Supplementary Note: Side-chain swaps in a 77-residue minibinder against dephospho-CoA kinase

The target is a Bacteroidia dephospho-CoA kinase, the enzyme that completes coenzyme A synthesis. The chosen site poses a mixed chemical problem. Its centre is greasy, with phenylalanines beside small alanines and glycines, while lysines and an aspartate sit around it. A binder has to bury apolar side chains in the middle and still answer the charges. All structures and outcomes here are computed, not measured: they are what a structure prediction model expects, and real binding may differ.

Target sequence: MYKVGLTGGIGSGKSSVAKIFRSLGLPVYDTDKEAKVLIEKHPKIRTCYKSLFGDDIYTEMGLNRAKVAKIVFNDSFKLKELEKVVHPIVFKHFVDWCSLQNSSIVIKENAILFESGGAAFLDDIITISAPLELRVERVMKRDGVSAGDVMARVNKQWSDDKKIALSKYVIYADDTVLVTPQVIALVDELKAEAPKYK

Starting binder sequence: LDEQFSHLSEEELNLLRKFLRIGKRYAEYREDGDLDDAEIFKPYFDSAYDFLRPFFENQDPDVVDYIDFIYDAFTRR

Structure prediction before any mutation:
């Protein structure tokens, strides 16, 4: 099975590209969505969160995400301890999900694929590149936030240049080139590469 | 690697092979003086180490020792 990562910086259009892959018949694992489900339900993750933030971090409404965010914003140790438990469980869930797919190719969609270290353990990576100014405008419109708020998030991510240098494939989402034709052409390339990973 | 850790699944062995390959590539860039490539690969290798190590932590201390040895060997100047 050819396991291909799909990533891109904030505002790059990663979710739109993932939808096109699905419409072309490729299974896509949404890491952000699946991680949120596992954080709410997985016994080992729940134990870790309670140990770091107190037993009351989980309410009838689910995880108190706002409280977690406040605490880990200035506590890199607690964030790292969470990641040590969460990442292996999410990765195992992805591997198990792969075993259920009737496809020689799977896409793992993850916004922090490089930052988390998970990119190194996939076969190849697709990075979506878009100009920083365009990404900032897209996020400002989508979320109703200032350019400064968007830049704070951008500065926590690896640069596009670094991601591109470590990626086999690049999709350009710069509003001057259509994305869908690039994804269609890329699927043909993935199908040609996939037999190496049987 | 296969002989040393024959108790690991093929999936687990492939994780170790990928980690080793990235570390070797980083070390080669440093030794050859390819500083731009080394600058790109250092955080990539560091993040791979941080991702992989917890997978075996508290489960397989011999594998953790191997991962730590490889990381130290390829990041040492």
């Amino acid at each position: 099975m050819y396991k291909v990562g799909l990533t891109g910086g904030i505002g790059s259009g990663k979710s739109s590209v993932a939808k096109i892959f699905r419409s072309l018949g490729l299974p896509v694992y949404d890491t952000d969505k699946e991680a949120k489900v596992l954080i709410e339900k997985h016994p080992k993750i729940r134990t870790c969160y309670k140990s770091l933030f107190g037993d009351d971090i989980y309410t009838e409404m689910g995880l108190n995400r706002a409280k977690v965010a406040k605490i880990v914003f200035n506590d890199s140790f607690k964030l790292k301890e969470l990641e040590k438990v969460v990442h292996p469980i999410v990765f195992k869930h992805f591997v198990d999900w792969c075993s259920l797919q009737n496809s020689s190719i799977v896409i793992k969609e993850n916004a922090i694929l490089f930052e988390s270290g998970g990119a190194a353990f996939l076969d190849d990576i697709i990075t979506i590149s878009a100009p920083l100014e365009l990404r900032v405008e897209r996020v400002m419109k989508r979320d109703g936030v200032s350019a400064g708020d968007v830049m704070a998030r951008v500065n926590k991510q690896w640069s596009d240049d670094k991601k591109i240098a470590l990626s086999k494939y690049v999709i350009y989402a710069d509003d001057t080139v259509l994305v869908t034709p690039q994804v269609i052409a890329l699927v043909d390339e993935l199908k040609a590469e996939a037999p190496k990973y049987k | 690697l296969d002989e040393q850790f024959s108790h690991l699944s093929e999936e687990e062995l492939n994780l170790l092979r990928k980690f080793l390959r990235i570390g070797k590539r980083y070390a080669e860039y440093r030794e050859d003086g390819d500083l731009d490539d080394a600058e790109i690969f250092k955080p990539y290798f560091d993040s791979a180490y941080d991702f992989l190590r917890p997978f075996f932590e508290n489960q397989d201390p011999d594998v953790v020792d191997y991962i730590d040895f490889i990381y130290d060997a390829f990041t040492r100047r």

Two binder helices make the starting interface. On helix 1, Glu11 forms a salt bridge with the target's Lys3, Leu15 and Lys18 lie against its Phe121, and Lys18 also pairs with its Asp123. On helix 2, Ile40, Tyr44, Phe51 and Phe55 supply most of the apolar surface. Each mutant below is compared with the baseline, meaning the best design so far.

1. The first mutant combines Leu15 to Val, Tyr44 to Trp and Phe51 to His. In the baseline, Leu15 touches the target's Phe91 and Phe121; Tyr44 covers Phe114, Ala119, Ala120 and Leu166; Phe51 reaches His87, Phe91, Gly117, Gly118 and Phe121. Computationally, this binder compares very unfavorably with the baseline, which stands. The model settles on no trustworthy pose, so new contacts cannot be read. All three swaps alter apolar contacts, and a disturbed greasy centre may be the reason, but the swaps cannot be separated.

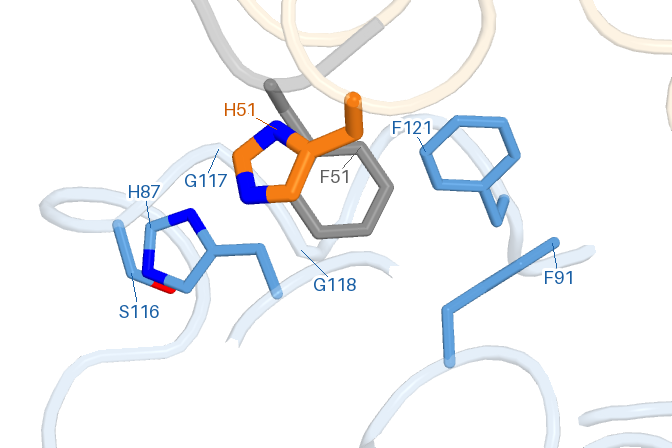
Close-up of Phe51 to His near the target's His87, Phe91, Ser116, Gly117, Gly118 and Phe121, with the old side chain gray, the new one orange and target residues blue. These views use one predicted model apiece and draw its polar contacts as dashes; some don't hold up in repeat predictions, and the text doesn't count them.

2. The next mutant carries Lys18 to Arg, Phe51 to His and Leu52 to Tyr. Lys18 packs against the target's Phe121 and pairs with Asp123, Phe51 has the contacts given above, and Leu52 rests on Phe121. For this variant, the predicted strength of binding shrinks greatly, and the baseline is kept. Again the binder has no reliably modelled placement. Arg keeps the positive charge at 18, so the more polar His at 51 or the bulkier Tyr at 52 may matter more, though this is only an inference.

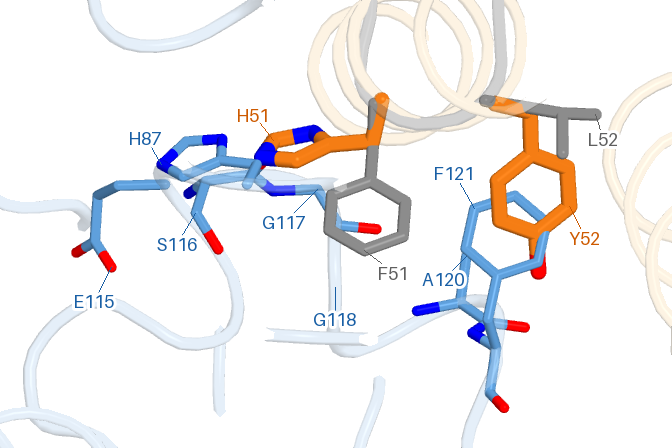
Close-up of Phe51 to His and Leu52 to Tyr, laid onto the earlier design's pose, near the target's His87, Glu115, Ser116, Gly117, Gly118, Ala120 and Phe121.

3. This mutant has Ile22 to Met, Pro43 to Asp and Tyr44 to Leu. Ile22 touches the target's Ala120, Pro43 lies on Trp158 and Lys162, and Tyr44 covers its four-residue patch. Summed up in a word, the prediction is "worse", and by a wide margin; nothing is carried forward. Met22 keeps Ala120, and Asp43 keeps Trp158 while gaining a salt bridge with Lys162. Leu44, however, loses Ala119. Loss of the aromatic ring at 44 may outweigh the new charge pair, but the swaps come together.

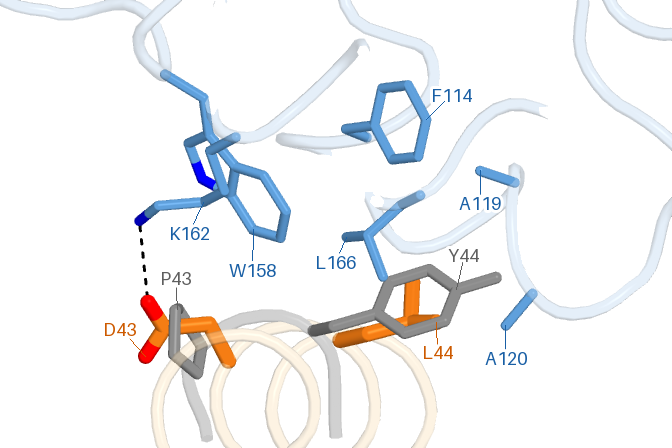
Close-up of Pro43 to Asp and Tyr44 to Leu near the target's Phe114, Ala119, Ala120, Trp158, Lys162 and Leu166.

4. Here the swaps are Glu11 to Asp and Arg76 to Ser. Glu11 holds the salt bridge with the target's Lys3; Arg76, in a loop, has no steady contact. The change is predicted to be neutral for binding, and the baseline stays as it is. Asp11 loses the salt bridge and only grazes Val95, while Ser76 still touches nothing steadily. Asp is one carbon shorter than Glu, which may explain the lost pairing. That pairing seems to count for little by itself in the prediction.

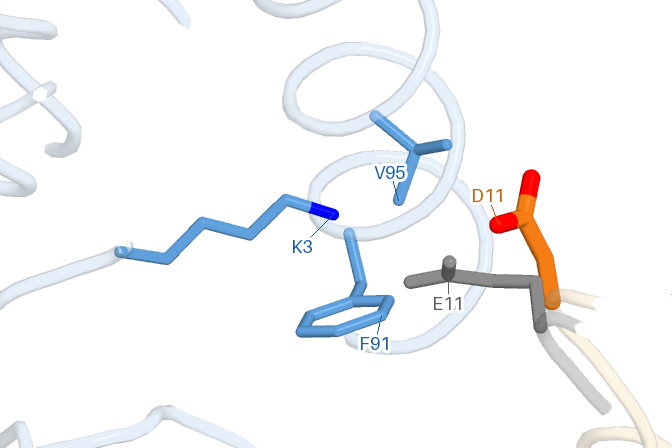
Close-up of Glu11 to Asp near the target's Lys3, Phe91 and Val95.

5. Glu11 to Val, Leu15 to Val and Ile40 to Ser make up this mutant. Glu11 pairs with the target's Lys3, Leu15 packs against Phe91 and Phe121, and Ile40 lies on Ala165 and Leu166. Carrying these swaps, the binder is probably much weaker than the baseline, which is retained. Val11 now rests on Val95 and Val15 keeps both phenylalanines, but Ser40 has only a marginal touch on Lys162. The small, polar Ser probably gives up apolar cover at 40, although the other swaps may contribute.

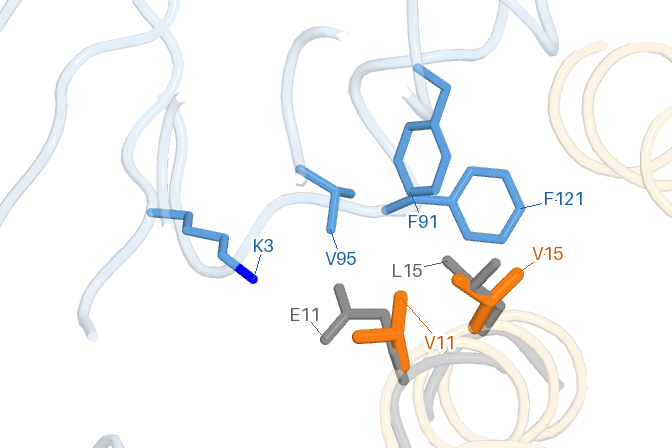
Close-up of Glu11 to Val and Leu15 to Val near the target's Lys3, Phe91, Val95 and Phe121.

6. This mutant pairs Ile22 to Val with Pro43 to Glu. Ile22 touches the target's Ala120, and Pro43 packs on Trp158 and Lys162. Computationally, the binder compares favorably with the baseline, so both swaps are carried forward. Glu43 keeps both contacts and adds a salt bridge with Lys162, while Val22 has only a light touch on Ala120. The Tyr44 side chain also gains hydrogen bonds to the backbone of Ala119 and Ala120. Opposite charges at 43 are a likely reason, though Val22 is not tested separately.

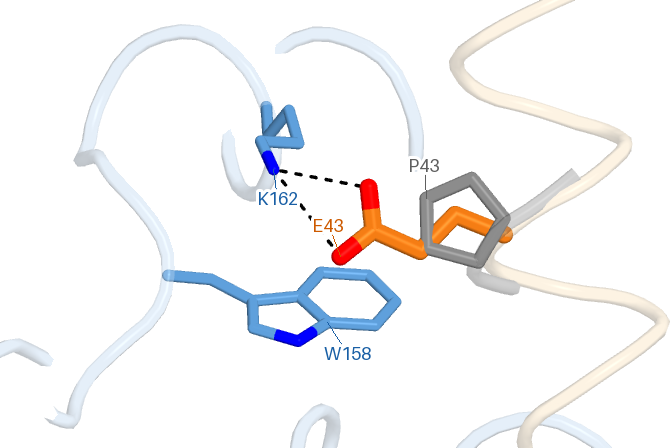
Close-up of Pro43 to Glu near the target's Trp158 and Lys162.

7. On the new baseline, Ser47 to Ala joins Ala48 to Val. Ser47 only brushes the target, around Phe114, Ser116, Gly117 and Trp158; Ala48 packs on Phe121. For this variant, the predicted strength of binding shrinks greatly, and the swaps are dropped. Val48 actually gains Gly117 and Ala120, but Phe19 loses Phe121 and Tyr44 loses its hydrogen bond to Ala119. The larger side chain at 48 may shift its neighbours; the contacts alone do not account for so large a drop.

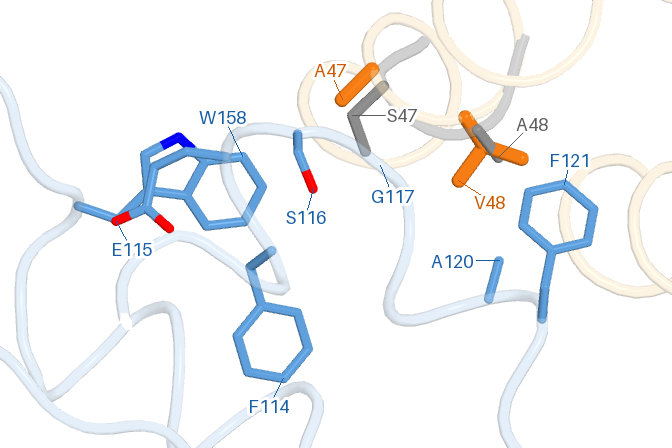
Close-up of Ser47 to Ala and Ala48 to Val near the target's Phe114, Glu115, Ser116, Gly117, Ala120, Phe121 and Trp158.

8. Ile40 to Tyr and Phe55 to Leu come next. Ile40 lies on the target's Lys162, Ala165 and Leu166, and Phe55 on Pro88 and Phe91. In a word, the predicted result is "worse", and the baseline holds. Tyr40 keeps only Lys162. Leu55 keeps its contacts and adds His87, but Tyr44 loses its hydrogen bond to Ala119. The lost apolar cover at 40 is a plausible cause, with Leu55 not excluded.

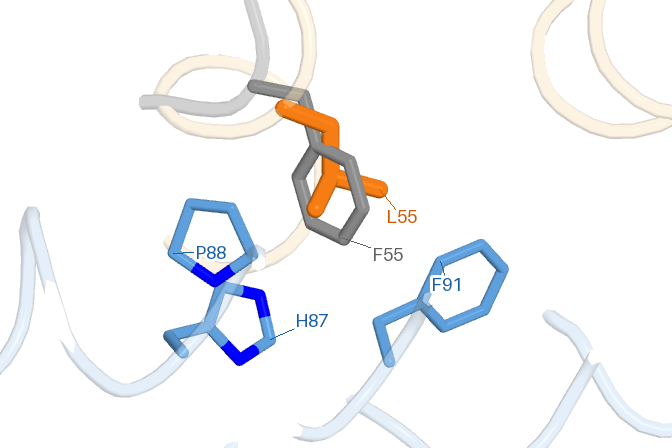
Close-up of Phe55 to Leu near the target's His87, Pro88 and Phe91.

9. This mutant has Phe19 to His and Pro54 to Thr. Phe19 packs on the target's Phe121, and Pro54 on Lys84. The change is predicted to hurt binding badly, so neither swap is kept. Thr54 gains a hydrogen bond to Lys80 and contacts with Lys80 and Glu83, yet His19 now scarcely meets Phe121. Tyr44 loses both backbone hydrogen bonds, and Phe51 loses Phe91. The more polar His may suit Phe121 poorly, but the swaps cannot be told apart.

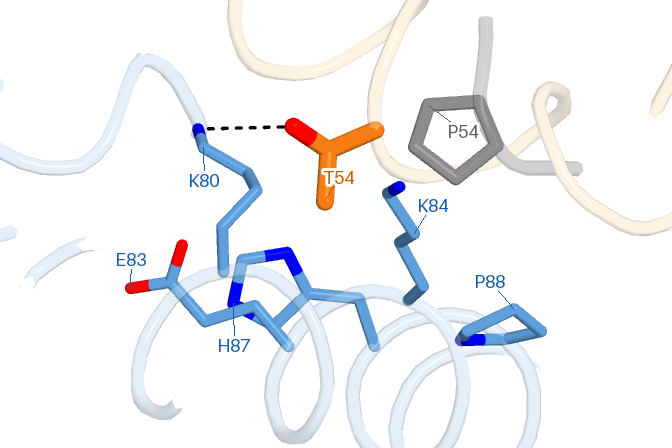
Close-up of Pro54 to Thr near the target's Lys80, Glu83, Lys84, His87 and Pro88.

10. Leu15 to Lys and Ala48 to Gly are combined here. Leu15 sits between the target's Phe91 and Phe121, and Ala48 packs on Phe121. Carrying both, the binder is probably far weaker than the baseline, which is unchanged. No dependable pose emerges, so the new contacts are unknown. A charged Lys among phenylalanines is a likely problem, while Gly48 may add to it.

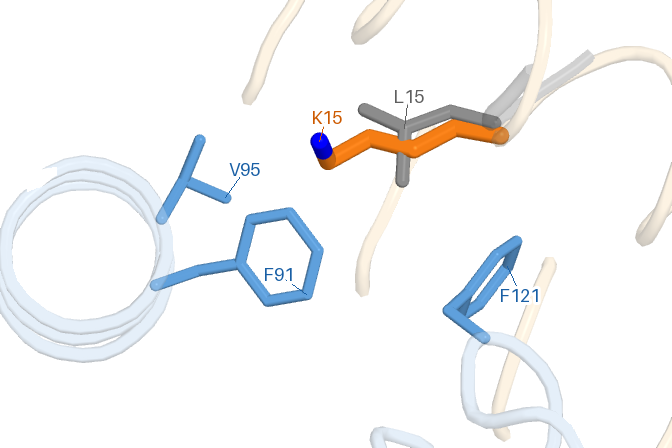
Close-up of Leu15 to Lys, laid onto the earlier design's pose, near the target's Phe91, Val95 and Phe121.

11. The swaps in this mutant are Ser47 to Pro, Pro54 to Val and Phe55 to Leu. Ser47 grazes the target, Pro54 packs on Lys84, and Phe55 covers Pro88 and Phe91. Computationally, it compares unfavorably with the baseline, and nothing carries over. Pro47 still only grazes, Val54 moves to Lys80, Glu83 and His87, and Leu55 keeps both partners. Glu57 gains a salt bridge with Lys84, but Phe51 loses His87 and Phe91. That loss of aromatic contact may be the cost, whichever swap brings it about.

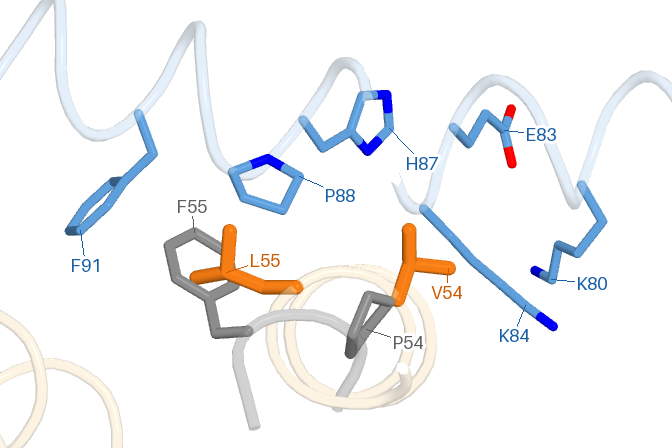
Close-up of Pro54 to Val and Phe55 to Leu near the target's Lys80, Glu83, Lys84, His87, Pro88 and Phe91.

12. Ser47 to Ala, Phe51 to Met and Leu52 to Ala form this mutant. Ser47 makes light contact, Phe51 spans the target's His87, Phe91, Ser116, Gly117, Gly118 and Phe121, and Leu52 packs on Phe121. The modelled strength of binding shrinks greatly, and the baseline remains. Met51 keeps much of the patch and gains Pro88, but loses Ser116 and Gly118; Ala52 still meets Phe121. Losing the aromatic ring at 51 may matter, as may the smaller side chain at 52.

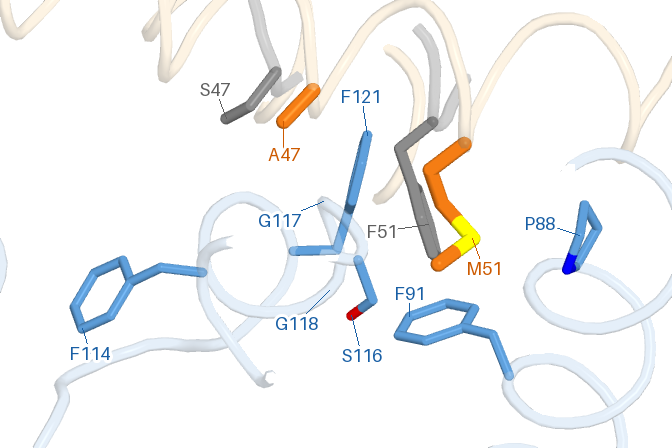
Close-up of Ser47 to Ala and Phe51 to Met near the target's Pro88, Phe91, Phe114, Ser116, Gly117, Gly118 and Phe121.

13. This mutant brings together Asp2 to Glu, Leu15 to Met and Phe41 to Gln. Asp2 has no steady contact, Leu15 packs on the target's Phe91 and Phe121, and Phe41 on Leu166. In a word, the prediction is "better", and all three swaps enter the baseline. Met15 keeps both phenylalanines, Gln41 barely meets Leu166, and Glu2 still touches nothing steadily. The contacts do not explain the gain, and no single swap can claim it.

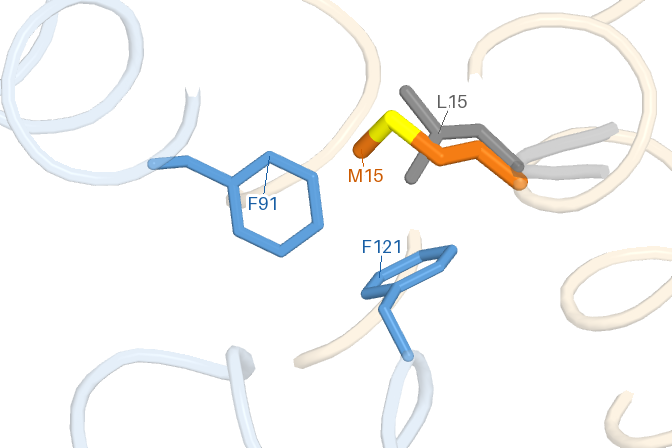
Close-up of Leu15 to Met near the target's Phe91 and Phe121.

14. Gln41 to Val, Tyr44 to Leu and Phe51 to Val are tried on the updated baseline. Gln41 grazes the target's Leu166, Tyr44 covers its patch and bonds to the backbone of Ala119 and Ala120, and Phe51 spans the centre. The change is predicted to hurt binding severely, and it is not adopted. Val41 loses steady contact, Leu44 keeps only the two alanines, without the hydrogen bonds, and Val51 loses Ser116 and Gly118. Removing two aromatic side chains together probably weakens the centre.

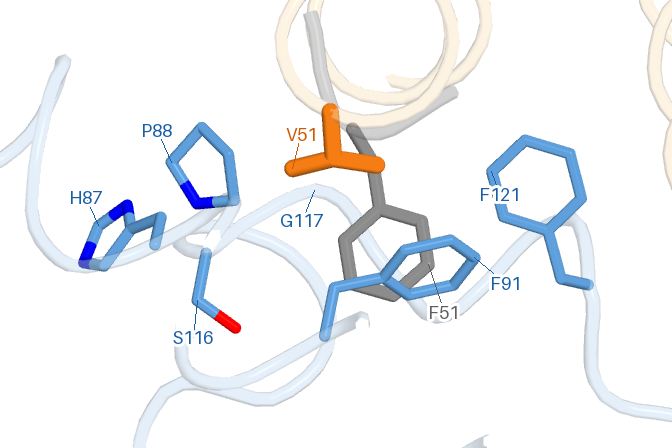
Close-up of Phe51 to Val, with the old binder laid onto the new pose, near the target's His87, Pro88, Phe91, Ser116, Gly117 and Phe121.

15. Met15 to Gln and Ile40 to Arg make this mutant. Met15 packs on the target's Phe91 and Phe121, and Ile40 on Lys162 and Leu166. With these swaps, the binder is probably weaker than the baseline, which stands. Gln15 keeps both phenylalanines and Arg40 even adds Ala165, so contacts alone do not explain the result. Arg40 does place a positive charge near Lys162, a possible penalty, and Gln15 is more polar than Met.

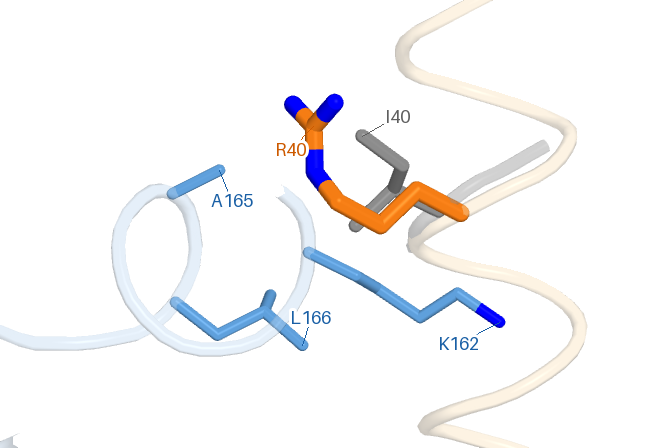
Close-up of Ile40 to Arg near the target's Lys162, Ala165 and Leu166.

The best design overall is therefore the start plus Asp2 to Glu, Leu15 to Met, Ile22 to Val, Phe41 to Gln and Pro43 to Glu. It is predicted to bind better than the start, with a confidently modelled interface.

Final binder sequence: LEEQFSHLSEEELNMLRKFLRVGKRYAEYREDGDLDDAEIQKEYFDSAYDFLRPFFENQDPDVVDYIDFIYDAFTRR

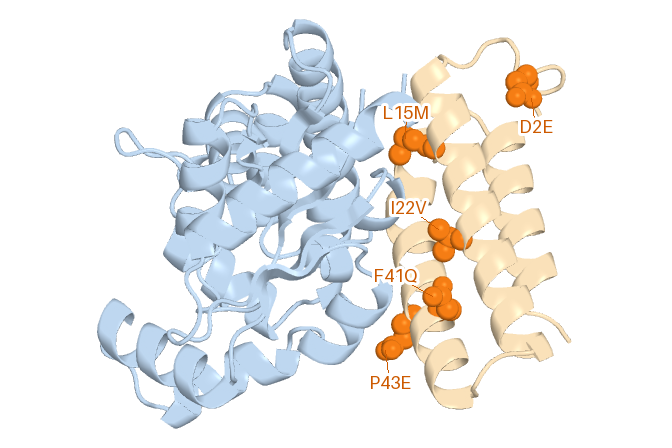
The whole final complex, with the target pale blue, the binder pale orange and the side chains that differ from the start shown as orange spheres.

Taken together, the predictions favor a binder that fills this target's greasy centre with aromatic side chains and places charge only where a partner waits. Positions 44 and 51 look most demanding: every mutant that replaces Tyr44 or Phe51 fares far worse, though always in company with other swaps. Position 15 favors a flexible apolar side chain, Leu or Met, against the target's Phe91 and Phe121; mutants with Val, Lys or Gln there all do worse. Position 40 favors Ile over Ser, Tyr or Arg, again without an isolated test. At 43, Glu facing Lys162 appears in an improved design, whereas Asp makes the same pairing in a mutant that fails alongside the loss of Tyr44. Small Ala48 seems preferable to Val or Gly, and Phe55 to Leu, with similar doubt. The Glu11 pairing with Lys3 looks dispensable. What to avoid, on these predictions, is polar or charged side chains against the phenylalanines, and trading the central aromatics for smaller groups; extra contacts at the edge do not make up for either.